The target is a carrier domain-containing protein from Betaproteobacteria.

Target sequence: MKNLAKQIIDEAIDEINADQDASGQIDKSSDTPLLSASSNVDSLALVRLLIAVERLVEEKTGKSVVVVDESAFESEQSPFTTVGALERHIETLLA

Starting binder sequence: SRELRRELRKRYREELIKYLEKLQKFEKKIIKAIASDDDDDEEELVELLIEEVEEMFEELEEKVPEEVKFYIKLAKQQFELQLKEAIMKKKAKQ

Backbone model:
């Protein structure tokens, strides 16, 4: 069973992948790089993904959360480096 | 009010995506040109394109509310990471 954060991220990934060619496809694995030099995800796709996550959180929970804020840039461990890091970040916002 | 802030954020997200679509075209050209390395005569042009993209990020960041600025900062970070990687790979081949 997938938790709600993982469900939201998987749906967001599906949405982005629908608009991407083969080279830009995002795997749903926890260790898949996002904000990374070696990622398949360019700057536009990254922003689109995060906006989709924010929208899906609101749609499924009624909560208006800010996924990308100042605290994310103050941390030495970015929550956007991998799918797994993003999942943990969303779990914290939903708690 | 919270409702007004939510609507403004939604509008700015739409404008952000349009602007990033323009930037993506330049970013793809830059990364492809660096990775290809078939013509040394284009090195100066690539540097000018990089400068133009950096200026476009700075212009965009100045025009938007703080909530949207963080998205722009992420986009810029990802471009710079991928740019640095492309440059490092080119240097390793030389």
């Amino acid at each position: 069973m997938k938790n709600l954060a993982k469900q939201i991220i998987d749906e967001a990934i599906d949405e982005i992948n629908a608009d991407q060619d083969a080279s830009g496809q995002i795997d749903k694995s926890s260790d898949t790089p996002l904000l990374s030099a070696s990622s398949n995800v360019d700057s536009l796709a990254l922003v689109r993904l995060l906006i989709a996550v924010e929208r899906l959180v609101e749609e499924k929970t009624g909560k208006s959360v800010v996924v990308v804020d100042e605290s994310a840039f103050e941390s030495e461990q970015s929550p956007f480096t991998t799918v797994g890091a993003l999942e943990r970040h969303i779990e914290t916002l939903l708690a | 009010s919270r409702e007004l802030r939510r609507e403004l954020r939604k509008r700015y997200r739409e404008e952000l995506i349009k602007y990033l679509e323009k930037l993506q075209k330049f970013e793809k050209k830059i990364i492809k040109a660096i990775a290809s390395d078939d013509d040394d005569d284009e090195e100066e042009l690539v540097e000018l394109l990089i400068e133009e993209v950096e200026e476009m990020f700075e212009e965009l960041e100045e025009k938007v509310p703080e909530e949207v600025k963080f998205y722009i900062k992420l986009a810029k970070q990802q471009f710079e990471l991928q740019l640095k990687e492309a440059i490092m790979k080119k240097k390793a081949k030389q």

All structures and binding effects described here come from computation rather than measurement.

## Design 1

The binder bearing F57->Y and E67->F is predicted to outperform the starting sequence, which is the first baseline. In binder helix 2, F57 has no persistent target contact, whereas the added hydroxyl lets Y57 hydrogen-bond to target S43. In helix 3, E67 only grazes target V68, and F67 makes no lasting contact. The new bond may explain the gain, although neither replacement is tested alone. Both enter the baseline.

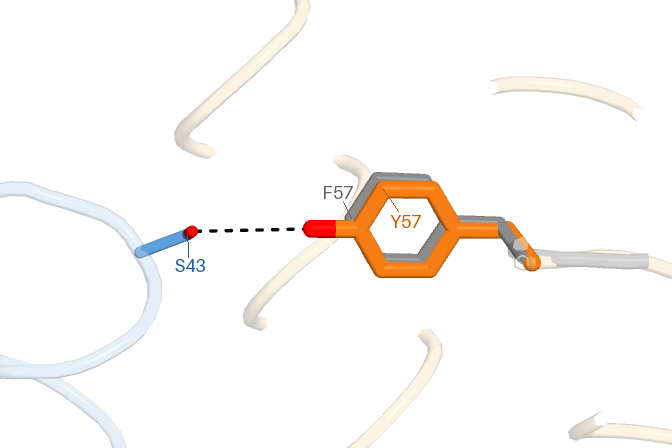
F57->Y beside target S43, with the old side chain gray, the new one orange and target residues blue. Only one of the repeated predictions is pictured each time, with dashes for its possible hydrogen bonds; a bond that most other predictions lack is treated as absent in the text.

## Design 2

Per the model, combining K28->Y, A75->D and L81->A probably impairs recognition of the target severely. Shortening L81 in helix 3 gives up target L35 and S36, leaving only A37. D75 presses against target S43 and V47, which alanine merely brushes, and bonds to S43, while binder E27 loses its bond there. Y28 abandons a marginal contact with target D42. Lost packing and a carboxylate beside valine are both plausible costs.

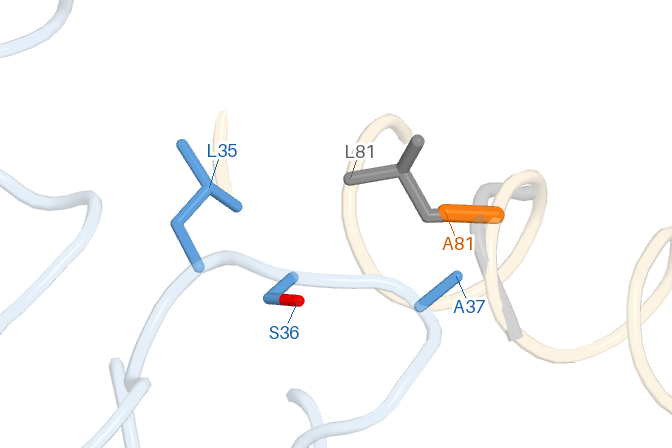
L81->A with target L35, S36 and A37.

## Design 3

Put simply, K69->L with K93->R leaves the binder predicted to stick about as tightly as before. Neither helix 3 position engages the target consistently with either side chain, which probably explains the indifference. The baseline is unchanged.

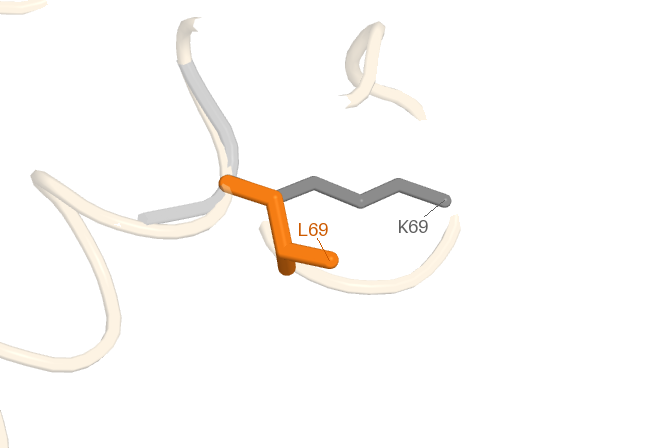
K69->L, with no target residue near enough to be drawn.

## Design 4

When Q24->H, A75->E and E85->D are introduced into the baseline, predicted binding holds roughly steady. In helix 1, H24 preserves the glutamine's contacts with target D42 and L44 and adds a hydrogen bond to S43. E75 also bonds to target S43 and rests against V47, while D85 stays on A37. Binder I17 and L20 lose target L44, perhaps offsetting the polar gains. None is retained.

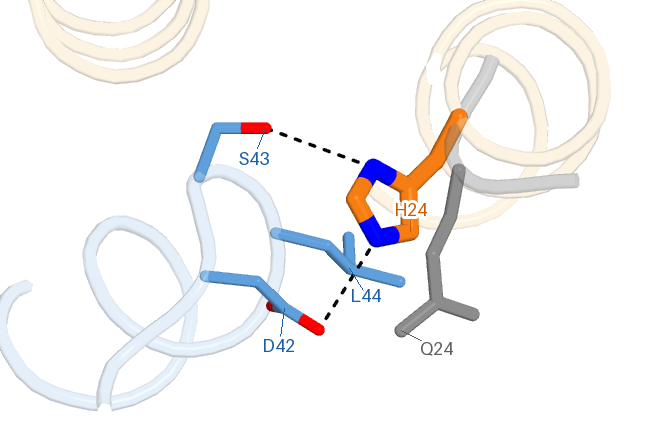
Q24->H with target D42, S43 and L44.

## Design 5

By prediction, E21->K with Y71->V may render the binder less potent at binding the target than the baseline. Y71, in helix 3, covers target V47, L50, I51 and V68 and hydrogen-bonds to E54, whereas valine reaches only V47 and V68. K21 stays against target L44, although binder I17 loses that contact. Reduced coverage of this hydrophobic patch may contribute, as may the reversed charge near target R48.

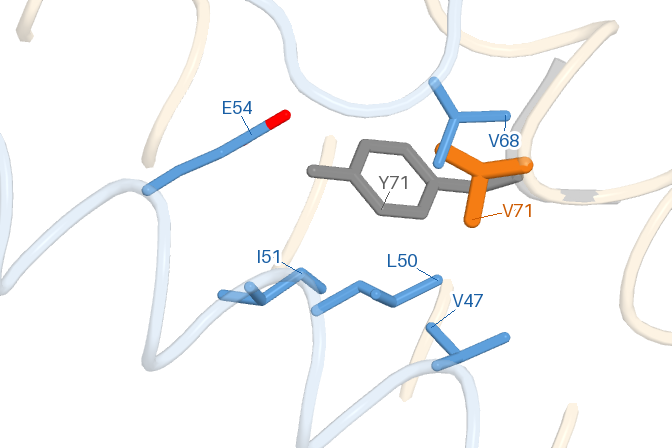
Y71->V with target V47, L50, I51, E54 and V68.

## Design 6

Relative to the baseline, a binder with L74->Y and E85->L is expected to bind about the same. Y74, in helix 3, keeps the leucine's contacts with target V68, F73 and F80, reaches L35 and hydrogen-bonds to the backbone of A72 and F73. L85 meets target A37 as glutamate does. Binder F70, Y71 and Q78 each lose some packing, so the larger ring may fit at its neighbors' expense. Neither replacement is kept.

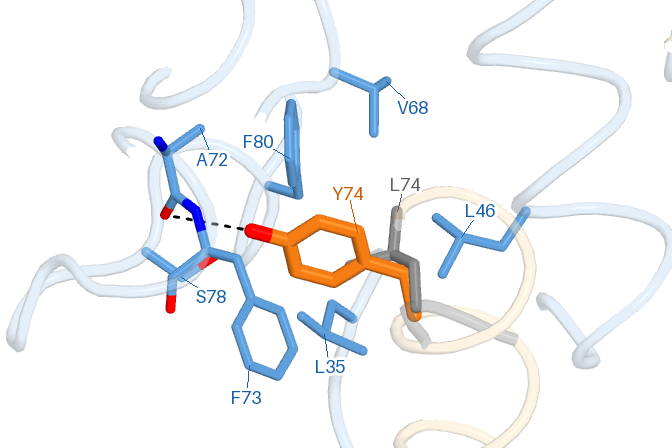
L74->Y among target L35, V68, A72, F73 and F80.

## Design 7

The binder bearing K28->E, F79->L and E85->R is predicted to perform like the baseline. R85 retains target A37 and adds a bond to the S39 backbone, and the backbone of L79 bonds to target S43. Conversely, E28 puts a negative charge near target D42, and binder E27 and Q82 lose their bonds to target S43 and V41, respectively. These effects may cancel, and the baseline stands.

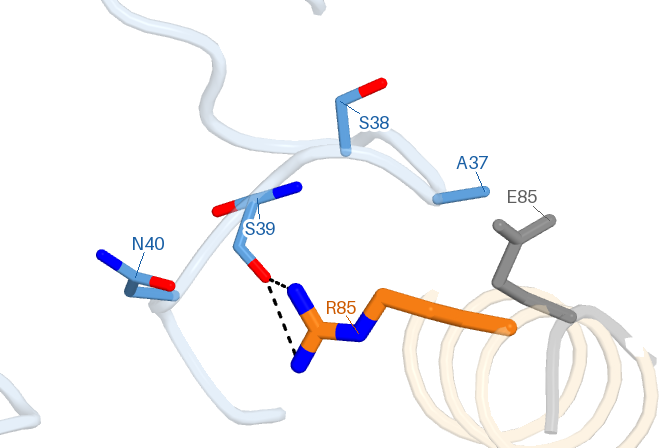
E85->R beside the target loop from A37 to N40.

## Design 8

Per the model, E21->T with E27->G probably impairs recognition greatly. Both lie in helix 1. Threonine scarcely reaches target L44, on which E21 rests, and binder L20 also loses L44. Glycine removes the hydrogen bond to target S43. New contacts, including a salt bridge from binder K28 to target D42, do not compensate. Both new residues favor helices less than glutamate, so a less stable helix may contribute.

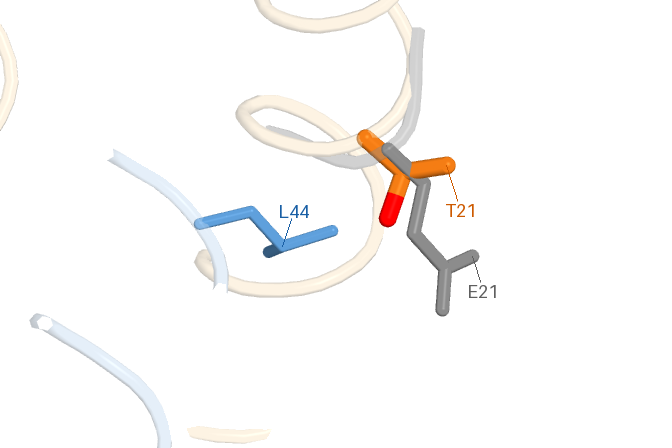
E21->T beside target L44.

## Design 9

Put simply, E21->L with F70->V should, by prediction, leave the binder sticking much as before. L21 maintains contact with target L44. At binder position 70, valine keeps target V68, D69 and F73 but loses E70, which instead forms a salt bridge with binder K73. An aromatic ring seems dispensable here, but neither replacement is carried forward.

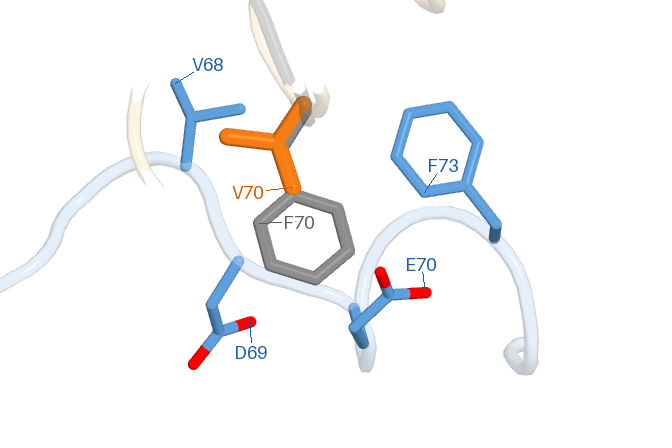
F70->V with target V68, D69, E70 and F73.

## Design 10

When K73->R and Q78->Y are introduced into the baseline, predicted binding declines sharply. R73 lies against target F73 just as lysine does. Q78, in helix 3, hydrogen-bonds to the backbone of target L34, S36 and V41, but tyrosine retains only the V41 bond. Binder Q82 and E27 also lose bonds to target S39 and S43. An amide both donates and accepts hydrogen bonds within a small space, and a bulky ring probably cannot satisfy this loop in the same way.

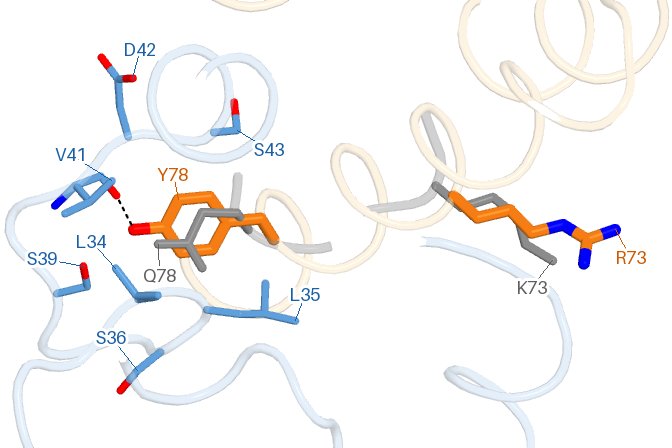
Q78->Y and K73->R, with target L34, L35, S36, S39, V41, D42 and S43.

## Design 11

Together, E21->L, E27->D and A75->G are predicted to render the binder far less potent than the baseline. L21 and binder I17 both lose target L44, although L21 is tolerated in design 9. D27 still bonds to target S43, and G75, like alanine, only skims S43 and V47. The contacts do not readily explain so large a loss. Aspartate and glycine may weaken their respective helices.

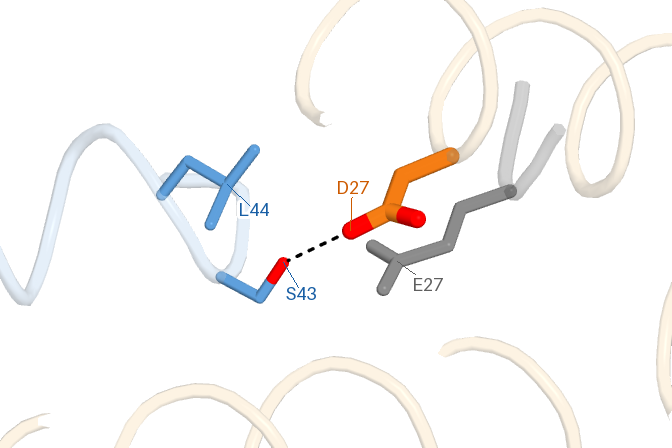
E27->D with target S43 and L44.

## Design 12

Relative to the baseline, a binder with I17->V and A75->K is predicted to bind worse. I17, in helix 1, lies against target L44, R48 and I51, none of which the shorter valine holds consistently. K75 extends across target S43, L44 and V47 and bonds to S43, while binder L20 loses V47. Binder Q24 gains hydrogen bonds, but the lysine may be crowding helix 1 out of its hydrophobic contacts.

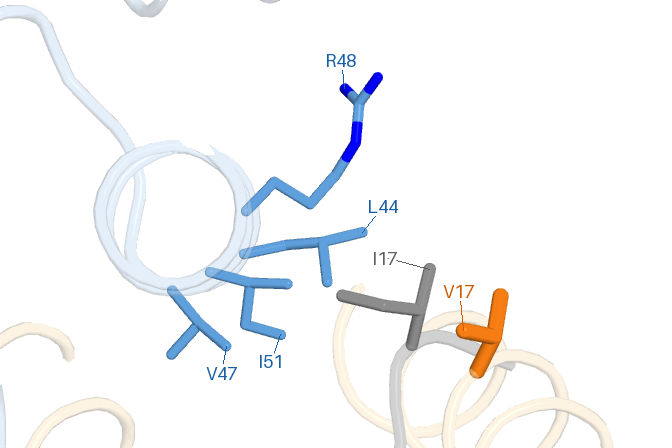
I17->V with target L44, V47, R48 and I51.

## Design 13

The binder bearing L74->W and Q82->D is predicted to underperform the baseline by a wide margin. The model cannot place it reliably on the target, so its contacts are unknown. In the baseline, L74 sits among target V68, F73 and F80, and Q82 bonds to the S39 and V41 backbone. Tryptophan may be too large even for a site that accepts tyrosine, and aspartate is shorter than glutamine and cannot donate hydrogen bonds. Either could be responsible.

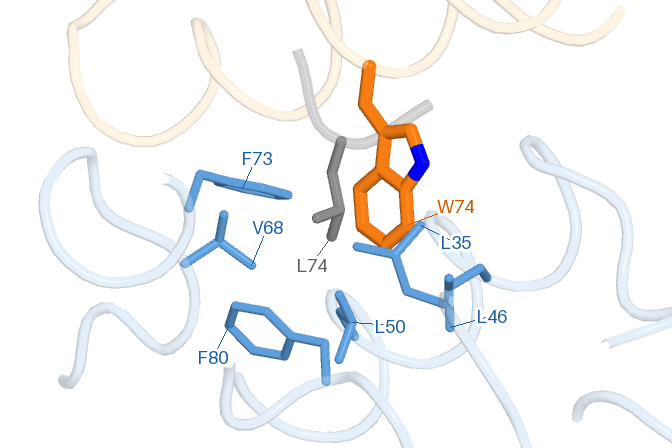
L74->W with target L35, L46, L50, V68, F73 and F80.

## Design 14

Per the model, combining V64->M, F70->P and Y71->L probably enhances recognition of the target. Binder loop position 64 has no persistent contact before or after. P70 keeps target V68, D69 and E70 but releases F73. L71 keeps target I51 and V68 while giving up V47, L50 and the bond to E54. The diminished contacts do not explain the gain, though proline might stiffen the early part of helix 3. All three replacements enter the baseline.

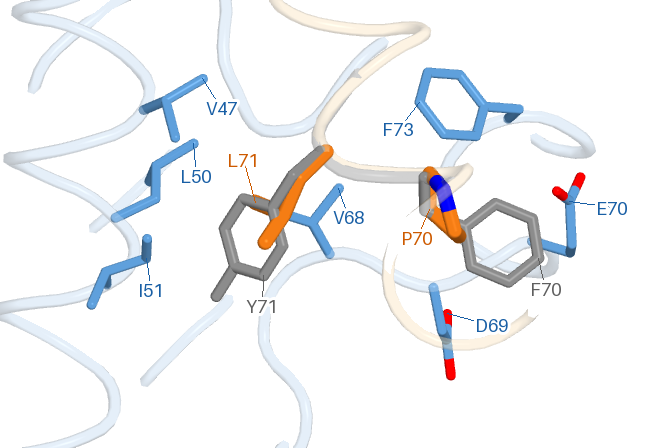
Y71->L and F70->P with target V47, L50, I51, V68, D69, E70 and F73.

## Design 15

Put simply, Y12->D, Q24->N and K76->F leave the binder predicted to stick about as well as the new baseline. Positions 12 and 76 make no lasting target contact in either form. N24, a shorter amide, preserves the bond to target D42 and the contact with L44. Binder L20 and L74 lose target L44 and L50, respectively, without evident cost. The replacements are not adopted.

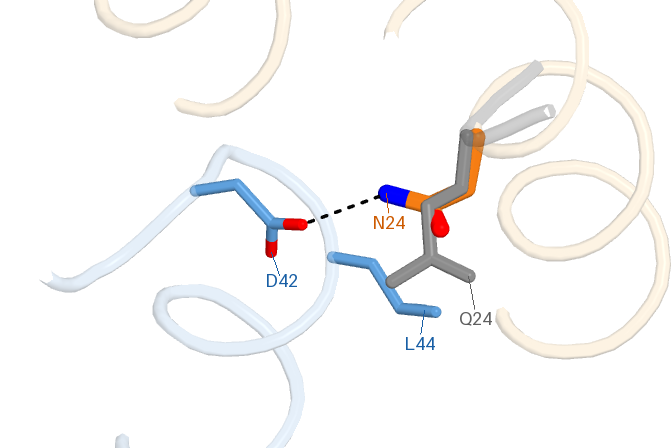
Q24->N with target D42 and L44.

## Design 16

When I17->V and K84->E are introduced into the baseline, predicted binding is essentially unchanged. V17 keeps target R48 but loses L44 and I51, and position 84 remains uninvolved. This tolerance points toward K75 as the liability in design 12, although the baselines differ. Neither replacement is retained.

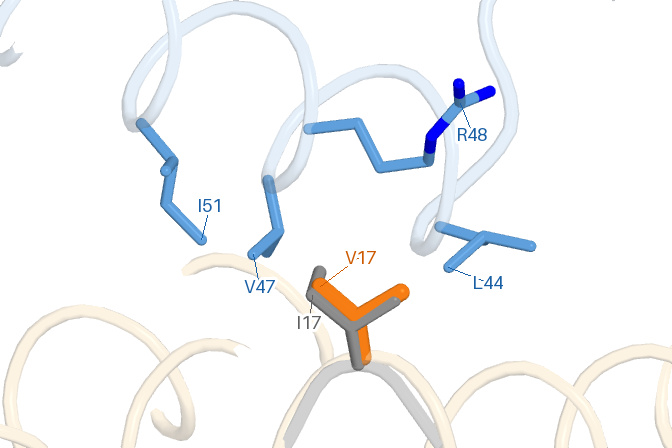
I17->V beside target L44, V47, R48 and I51.

## Design 17

As modelled, R9->Y, E27->L and L71->F together may render the binder less potent than the baseline. F71 adds target V47 and L50 to the leucine's contacts. However, L27 cannot hydrogen-bond to target S43 through its side chain, Y9 loses a glancing contact with V66, and binder L20 loses L44. The wider hydrophobic coverage brings no net benefit, and the cause of the decline is not isolated.

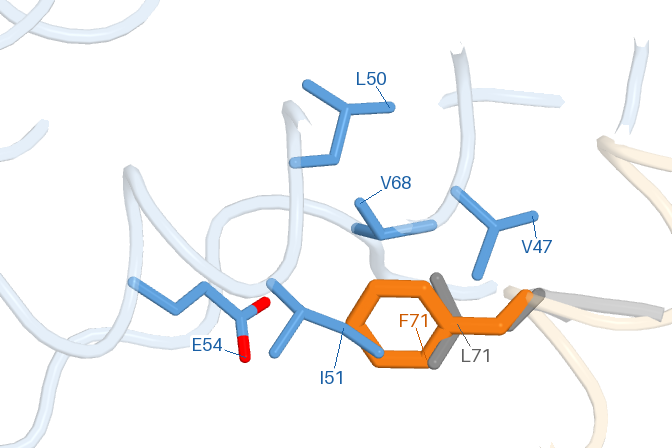
L71->F with target V47, L50, I51, E54 and V68.

## Design 18

Relative to the baseline, a binder with L4->A, Q24->N and K69->L is expected to bind about the same. Positions 4 and 69 stay out of steady contact, and N24 again preserves the interactions with target D42 and L44. Binder Q82 gains target A37 while L20 loses L44. The baseline stands.

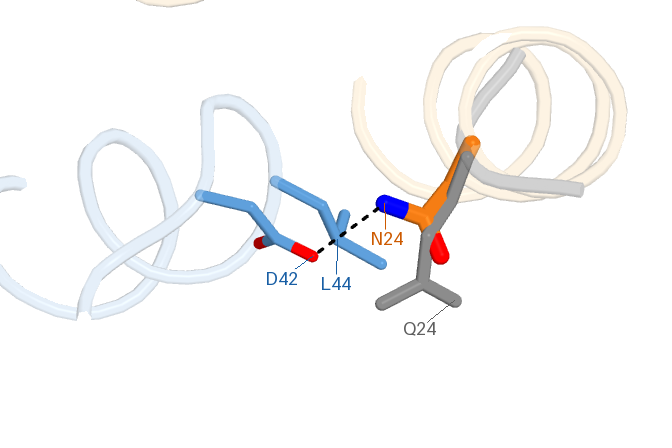
Q24->N beside target D42 and L44.

## Final design and target preferences

The best binder is design 14, which carries F57->Y, V64->M, E67->F, F70->P and Y71->L. It is predicted to bind far better than the starting sequence, with a confidently modelled interface.

Final binder sequence: SRELRRELRKRYREELIKYLEKLQKFEKKIIKAIASDDDDDEEELVELLIEEVEEMYEELEEKMPEFVKPLIKLAKQQFELQLKEAIMKKKAKQ

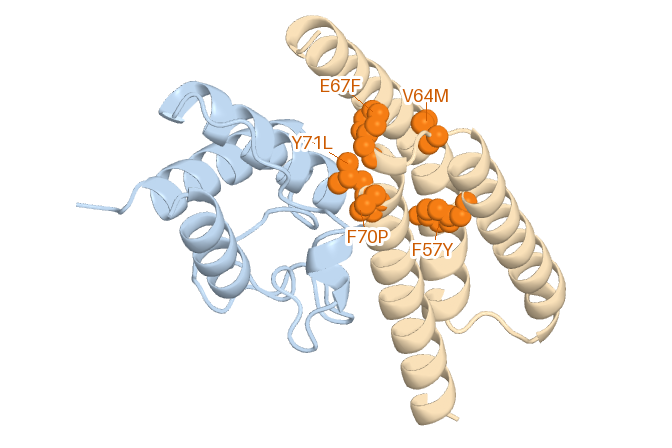
The final complex, with the target pale blue, the binder pale orange and side chains that differ from the start as orange spheres.

The predictions favor a binder whose helix 3 combines hydrophobic packing with recognition of the target's loop backbone. Binder L74 sits among target L35, L46, L50, V68, F73 and F80, with tyrosine also tolerated, and L81 covers L35 to A37. Glutamines at 78 and 82 supply the backbone hydrogen bonds. Binder positions 70 and 71 need not be aromatic, since proline and leucine serve in the best design.

On helix 1, the predictions favor aliphatic residues at 17 and 20, facing the target surface around L44 and V47, and a hydrogen-bonding side chain at 24 for target D42. Binder R6 and R13 form salt bridges with target E58 and E54. Glutamate is the safest choice at 27, beside target S43, because every design replacing it is predicted to fare worse, even when the bond survives. Position 85 accepts varied chemistry.

The changes to avoid, each seen only alongside others, include tryptophan at 74, tyrosine at 78, alanine at 81, aspartate at 82, valine at 71, and aspartate, glycine or lysine at 75. Extra contacts alone do not reliably improve predicted binding.